# Nanobody substitutions against a TerB family protein

Target, a TerB family tellurite resistance protein from a Saprospirales bacterium: MKDNLSFDEFICITLLYAANANEEFTPKEKATIIKSVSITTYEKIYAIFDKMSDFEALETIMAYKGIHYPTSDRKQEVLDKIESIFKVDNAYDIVEKEIFHFLEKLL

Starting nanobody (VHH): QVQLQESGGGLVQAGGSLRLSCAASGSVDSIMAAGWYRQAPGKEREFVAAIILETITEYADSVKGRFTISRDNAKNTVYLQMNSLKPEDTAVYYCAVIVDQDYFTLYWGQGTQVTVSS

Predicted complex (target, then binder):
């Protein structure tokens, strides 16, 4: 793990966590993440994320939130992106809403 | 504040079992997620198992089928049942818990030694 994740790298790991929390990571979700950060950032961070447990990813997100959220606008930007991931393939279901609320409070 | 107390470690022969406990006390509304890590001498800390919310469980490949994580919400306690123990499971085991207070906060235990003799 890099010692200092950039904001785009932090967004990438957060979106990857959200996309994988429902156990199905789809090509549409992958495309959405790449559009949000870049293919270069995605490839770098996916290699790291793929070796992490979900809990290790949460630990990382919690470690960087204070660095990257000096304002509520930046937090809302990340939350909006998470919600867009949950809406990409189908209806935003109860499990995904529970994960969104969990991440909203974690962030 | 919150304190974590790990227990259940010790010396056991290969093939044996131990159950680790991690009890959270203090200002704890609820445990949102918990994990177990381990660190052998001279090695980096590695992930073992986690439970996220109430039902989402994860295991490192090296422990799948042998270890089971569970929780008791009434006791604010997380358990790691370790079966079919091997000498390579020897390590200090740490619990890590994400607790719901005003904000989600991550706490670490002090560690408990597990030694598996051949």
């Amino acid at each position: 793990m890099k010692d200092n994740l950039s904001f785009d790298e932090f967004i990438c790991i957060t979106l990857l966590y959200a996309a994988n929390a429902n156990e199905e990571f789809t090509p549409k979700e992958k495309a959405t993440i790449i559009k949000s950060v870049s293919i270069t950032t995605y490839e770098k961070i996916y290699a790291i994320f793929d070796k992490m447990s979900d809990f290790e990813a949460l630990e990382t997100i919690m470690a960087y939130k204070g660095i990257h959220y000096p304002t509520s606008d930046r937090k809302q930007e990340v939350l909006d992106k998470i919600e867009s991931i949950f809406k990409v393939d189908n209806a935003y279901d109860i499990v995904e809403k529970e994960i969104f609320h969990f991440l909203e409070k974690l962030l | 504040q919150v304190q974590l107390q790990e227990s259940g470690g010790g010396l056991v022969q290969a093939g044996g079992s131990l159950r680790l406990s991690c009890a959270a006390s203090g200002s704890v509304d609820s445990i949102m997620a918990a994990g177990w890590y381990r660190q052998a001498p001279g090695k980096e800390r590695e992930f073992v198992a986690a439970i996220i919310l109430e039902t989402i469980t994860e295991y490192a490949d090296s422990v799948k089928g042998r270890f089971t994580i569970s929780r008791d919400n009434a006791k604010n306690t997380v358990y790691l049942q370790m079966n079919s123990l091997k000498p390579e499971d020897t390590a200090v085991y740490y619990c890590a818990v994400i607790v719901d207070q005003d904000y989600f906060t991550l706490y670490w235990g002090q560690g408990t030694q597990v030694t598996v003799s051949s």

The site is mostly helical. Target Phe55, Leu58, Met62, Phe102 and Leu106 offer a hydrophobic surface, bordered by acidic Asp54, Glu56 and Glu59 and basic Lys105. The nanobody meets it with all three CDRs and part of its framework.

All structures and binding outcomes here are computed predictions, not measurements. Numbering runs sequentially along each chain, without an antibody scheme. Substitutions are in the binder, and each design is compared with the working design, the best so far.

## D29S, T55S, E58N and D100E

Binder Asp29 and Thr55 have no steady contacts, and Asp100 forms a salt bridge with target Lys105. Glu58, in CDR2, lies against target Ser53 and Asp54 and hydrogen-bonds to the backbone of Asp54 and Phe55.

Predicted affinity decreases, so the starting nanobody remains the working design. Glu100 keeps the salt bridge, but Asn58 only packs on target Asp54. The lost backbone hydrogen bonds are a plausible cause, though the substitutions are not separated.

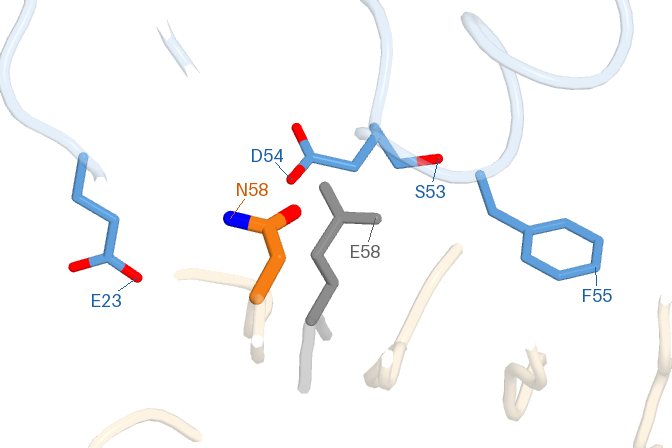
E58N beside target Ser53, Asp54 and Phe55, with the old side chain gray, the new one orange and target residues blue. Here and below, any dashes link polar atoms that lie close in one sampled model; the text follows the consensus of the predictions, so the two can differ.

## I56R

Binder Ile56, in CDR2, has no steady partner on the target.

This substitution is predicted to boost binding and is carried forward. Arg56 forms a salt bridge with target Asp54. Its positive charge may also offset the repulsion between that aspartate and binder Glu58.

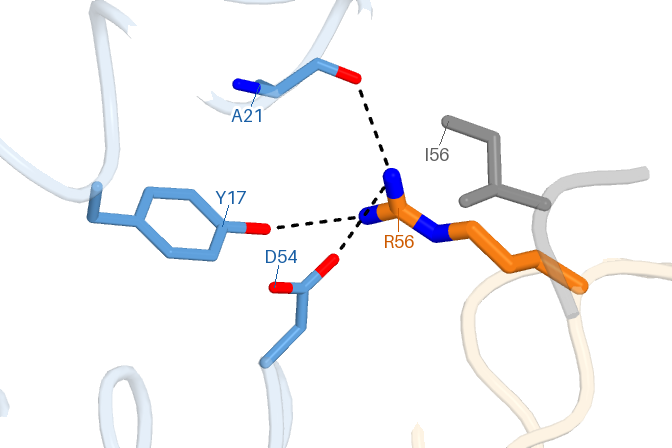
I56R with target Tyr17, Ala21 and Asp54.

## F104S

Binder Phe104, in CDR3, packs on target Phe102, Lys105 and Leu106, and its backbone hydrogen-bonds to target Lys65.

The design is more likely to bind, by the model, and becomes the working design. Ser104 only brushes target Met62 and Lys65, and binder Asp100 loses its salt bridge. However, binder Met32, Ile52 and Leu53 gain packing on target Phe102, Leu58 and Ile99, respectively. Removing the ring may let the other loops settle closer.

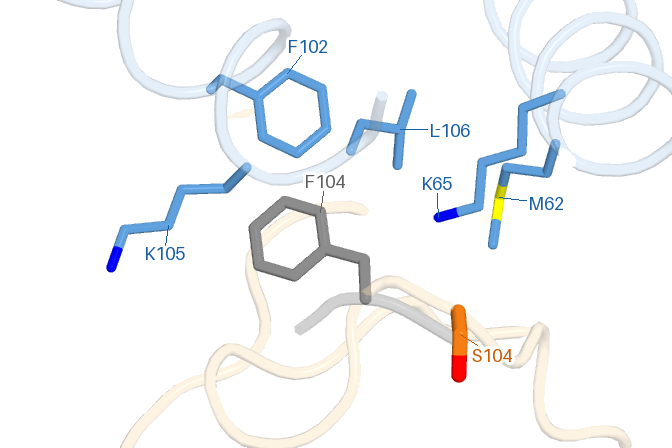
F104S with target Lys65, Phe102, Lys105 and Leu106.

## E58H

Binder Glu58 hydrogen-bonds to the backbone of target Asp54 and Phe55, despite sitting near Asp54's like charge.

Predicted affinity decreases sharply, and Glu58 stays. His58 packs on and hydrogen-bonds to target Asp54 but loses the backbone bonds. As with asparagine, this suggests that a carboxylate accepting those bonds is worth more than relief from repulsion.

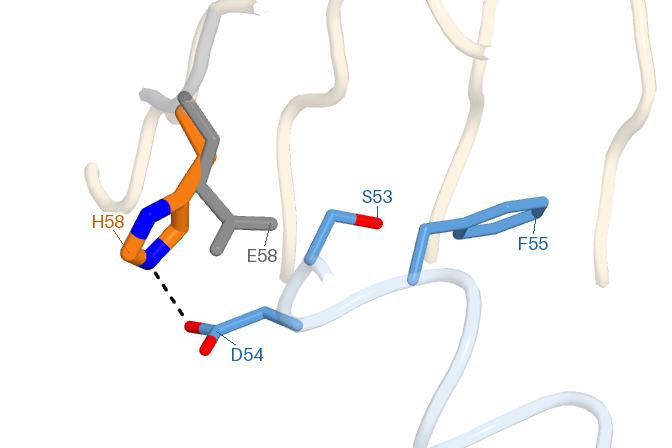
E58H with target Ser53, Asp54 and Phe55.

## R56K

In the working design, binder Arg56 pairs with target Asp54, rests on Ala21 and hydrogen-bonds to the backbone of Asn20 and Ala21.

The model finds little difference, and arginine is retained. Lys56 keeps the salt bridge and the bond to target Asn20, so a long, positive side chain appears sufficient.

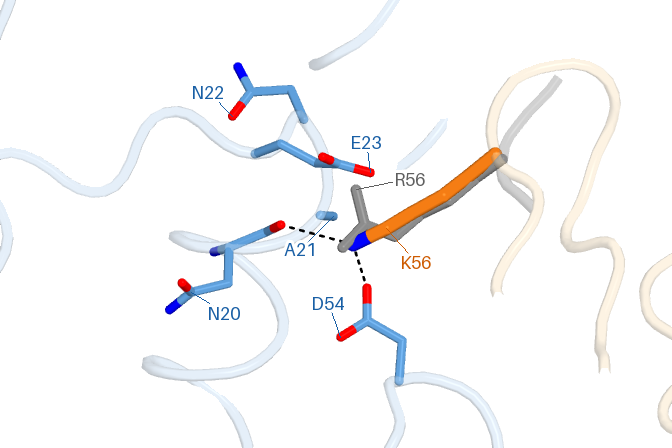
R56K with target Asn20, Ala21 and Asp54.

## A96Y

Binder Ala96, at the base of CDR3, packs on target Phe55.

Tyrosine is expected to reduce affinity greatly and is dropped. The model cannot place this binder reliably. Probably the ring cannot fit where a methyl group already meets target Phe55.

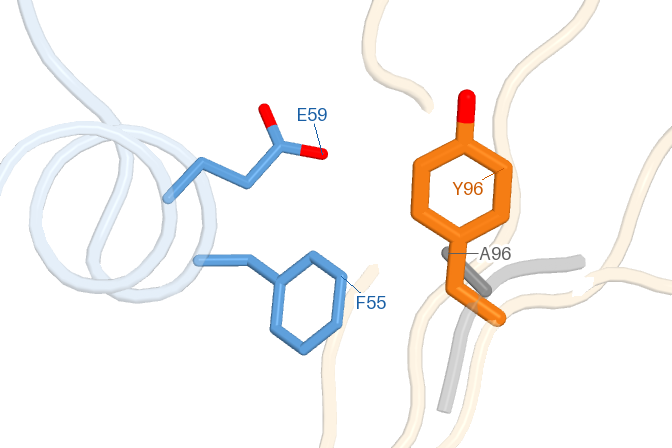
A96Y with target Phe55 and Glu59.

## G35F

Binder Gly35, in CDR1, just grazes target Phe55.

The design is far less likely to bind, by the model, so glycine stays. Phe35 packs on target Phe55 and Leu58, but binder Ala33 loses its contact with Phe55, and binder Tyr37 loses target Glu56 and Glu59. The added bulk seems to displace its neighbors.

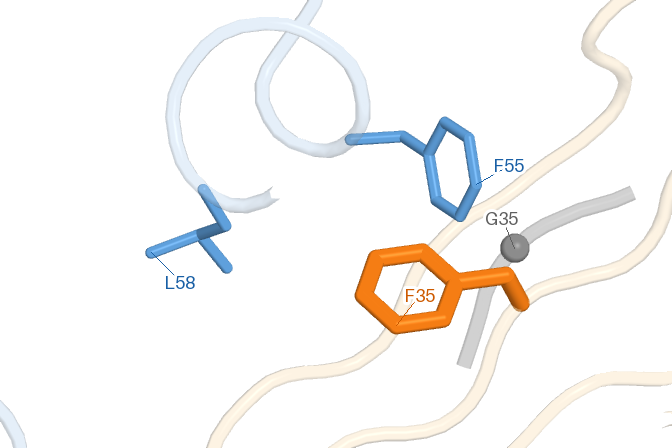
G35F with target Phe55 and Leu58.

## G35L, L53Y, R56E and Y103E

Binder Gly35 borders target Phe55, Leu53 packs on target Ile99 and Phe102, and Arg56 pairs with target Asp54. Binder Tyr103 covers target Phe102, Lys105 and Leu106.

Together these are predicted to diminish binding severely, and none is kept. The nanobody adopts a different pose, with Glu103 against target Lys30, Tyr42 and Tyr46. Crowding at 35, charge reversal at 56 and a charge on the hydrophobic patch could each disfavor the original pose.

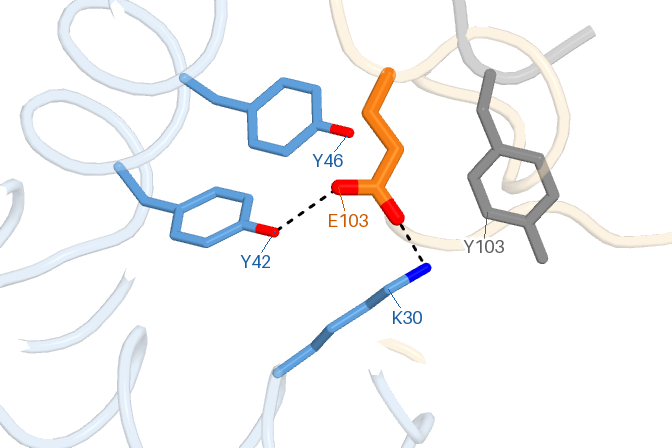
Y103E with target Lys30, Tyr42 and Tyr46, the old binder laid onto the new pose.

## D29S, D102G, T105S and L106M

Binder Asp29 and Asp102 have no steady contacts. Binder Thr105 skims target Met62, and binder Leu106 packs on target Phe55 and Glu59.

Predicted affinity increases, and this becomes the working design. Met106 reaches target Met62 as well, while binder Met32 gains target Lys105 and Leu106. The other new residues add no contacts. Flexible methionine may fit better, and removing aspartates may suit the partly acidic site, but no single substitution can be credited.

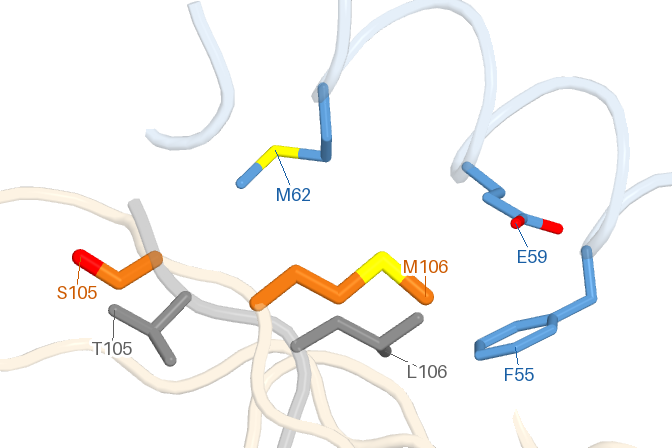
L106M and T105S with target Phe55, Glu59 and Met62.

## I52T, E58D, D100N and S104D

Binder Ile52 packs on target Asp54, Phe55, Leu58 and Phe102, and Glu58 holds the target backbone. Binder Asp100 again pairs with target Lys105, while Ser104 now hydrogen-bonds to target Lys65 and the Leu106 backbone.

This design is far inferior by the score and is set aside. No dependable pose emerges. A more polar residue at 52, shorter reach at 58 and altered CDR3 charges may all contribute.

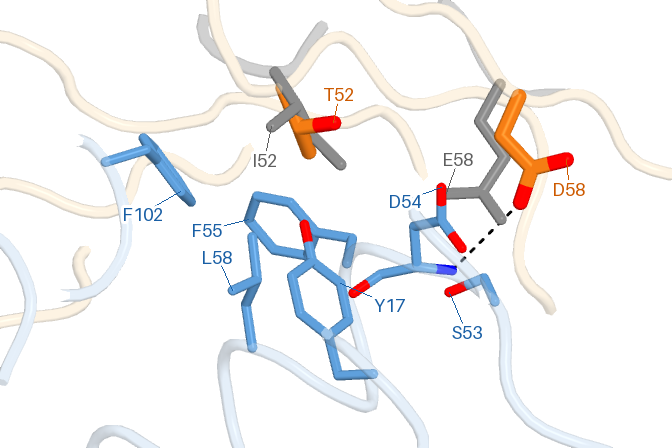
I52T and E58D with target Asp54, Phe55, Leu58 and Phe102.

## L53F

Binder Leu53, in CDR2, rests on target Phe102.

Predicted affinity is essentially unchanged, so leucine remains. Phe53 touches target Ile99 as well. This position seems to have room for a ring without benefiting from one.

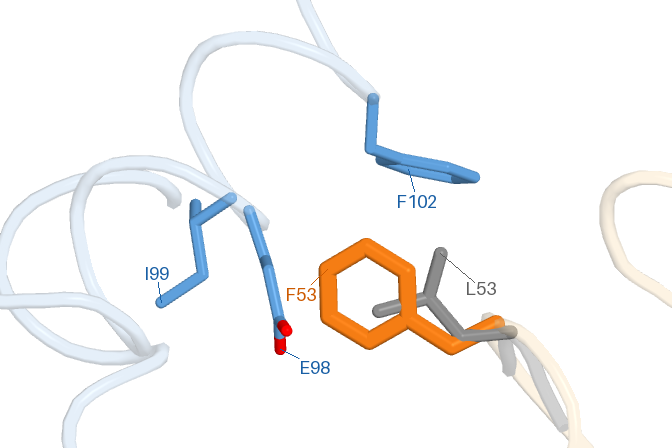
L53F with target Ile99 and Phe102.

## A33D, I52L, I98V and M106A

Binder Ala33, Ile52 and Met106 all contact target Phe55, and binder Ile98 packs on target Met62 and Leu106.

The model expects a steep loss of affinity, and the working design stands. The complex has no reliable arrangement. Aspartate would put a charge against target Phe55, and the smaller residues at 98 and 106 could leave gaps, but their effects cannot be separated.

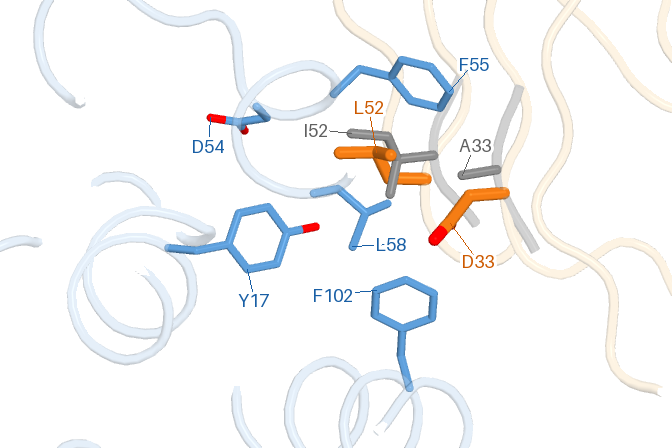
I52L and A33D with target Phe55, Leu58 and Phe102.

## I52N

Binder Ile52 spans target Asp54, Phe55, Leu58 and Phe102.

Asparagine is predicted to diminish binding and is not adopted. It makes only glancing contact with target Tyr17 and Leu58. A polar amide probably suits this largely hydrophobic surface poorly.

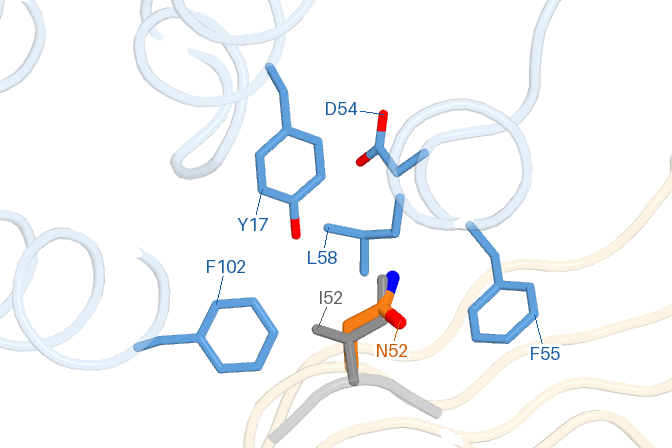
I52N with target Tyr17, Phe55, Leu58 and Phe102.

## A34G, G35I, A50F and S104D

Binder Ala34 and Gly35 lightly touch target Phe55, and Ala50 packs on it. Binder Ser104 hydrogen-bonds to target Lys65 and Leu106.

Predicted affinity falls a long way, and the set is discarded. The model settles on no convincing pose. Crowding around target Phe55 would fit the results for G35F and A96Y, although Gly34 and Asp104 may share the blame.

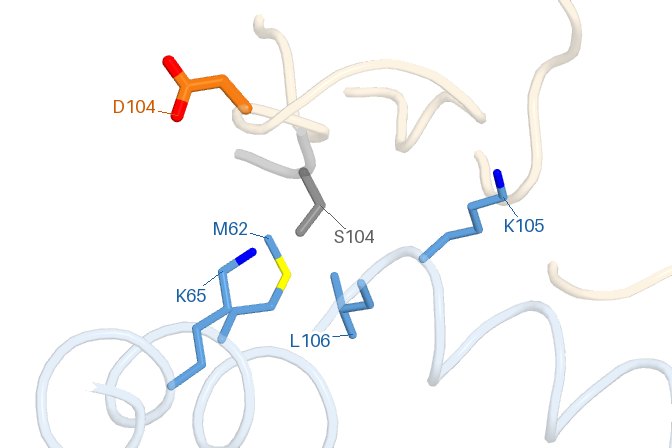
S104D with target Lys65, Lys105 and Leu106.

## G35A, I52M, I98L and S104G

Binder Gly35 and Ile52 adjoin target Phe55, Ile98 contacts target Met62 and Leu106, and Ser104 bonds to target Lys65 and Leu106.

By the model, this design is much less likely to bind, and it is not kept. Ala35 packs on target Phe55, while binder Phe47 loses that contact. Target Phe102 trades binder residue 52 for Leu98. Gly104 exchanges serine's hydrogen bonds for a backbone bond to target Lys105. Crowding or the lost bonds may matter, but the contacts do not clearly explain so large a drop.

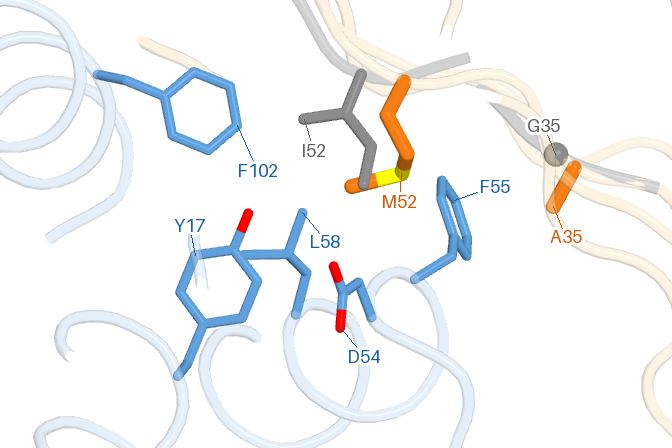
I52M and G35A with target Phe55, Leu58 and Phe102.

## I52V

Binder Ile52 lies across target Asp54, Phe55, Leu58 and Phe102.

Predicted binding holds about level, and isoleucine stays. Val52 retains only target Phe102. Given the asparagine result, a nonpolar, branched side chain may matter more than the extent of contact.

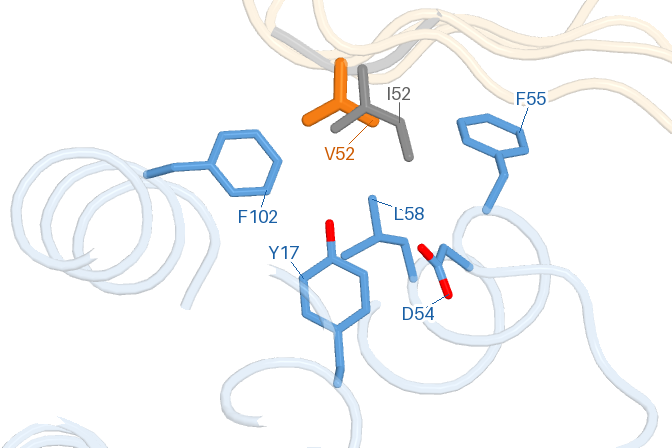
I52V with target Phe55, Leu58 and Phe102.

## The resulting nanobody

The best design carries D29S, I56R, D102G, F104S, T105S and L106M. It is far more likely to bind than the start, by the model, and its predicted interface is confident.

Final sequence: QVQLQESGGGLVQAGGSLRLSCAASGSVSSIMAAGWYRQAPGKEREFVAAIILETRTEYADSVKGRFTISRDNAKNTVYLQMNSLKPEDTAVYYCAVIVDQGYSSMYWGQGTQVTVSS

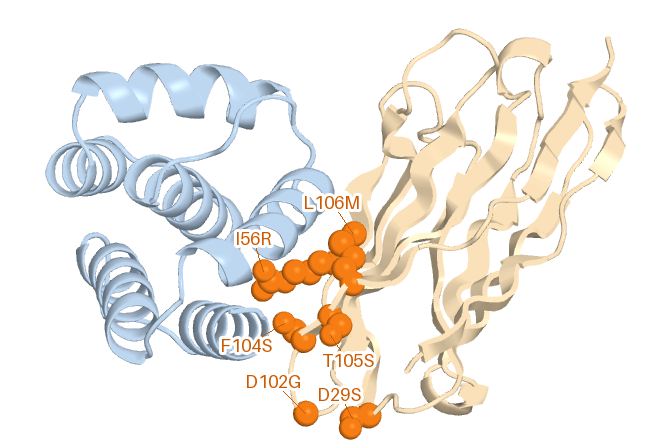
The whole final complex, with the target pale blue, the binder pale orange and side chains that differ from the start as orange spheres.

## What the target wants from a binder

The predictions favor a close fit around target Phe55, with small binder residues at 33, 35, 50 and 96, flanked by Tyr37 and Phe47. Nonpolar binder residues cover the remaining hydrophobic surface: Met32, isoleucine or valine at 52, leucine or phenylalanine at 53, Ile98 and Met106.

At the rim, they favor binder Glu58 against the target backbone and arginine or lysine at 56, although the final model shows Arg56 bonded only to the backbone of target Ala21. Binder Tyr37 and Arg45 engage target Glu59, Asp100 pairs with target Lys105, and Ser104, preferred to phenylalanine, bonds to target Lys65.

The models argue against bulk at binder positions 35 and 96, a polar residue at 52, and replacing Glu58.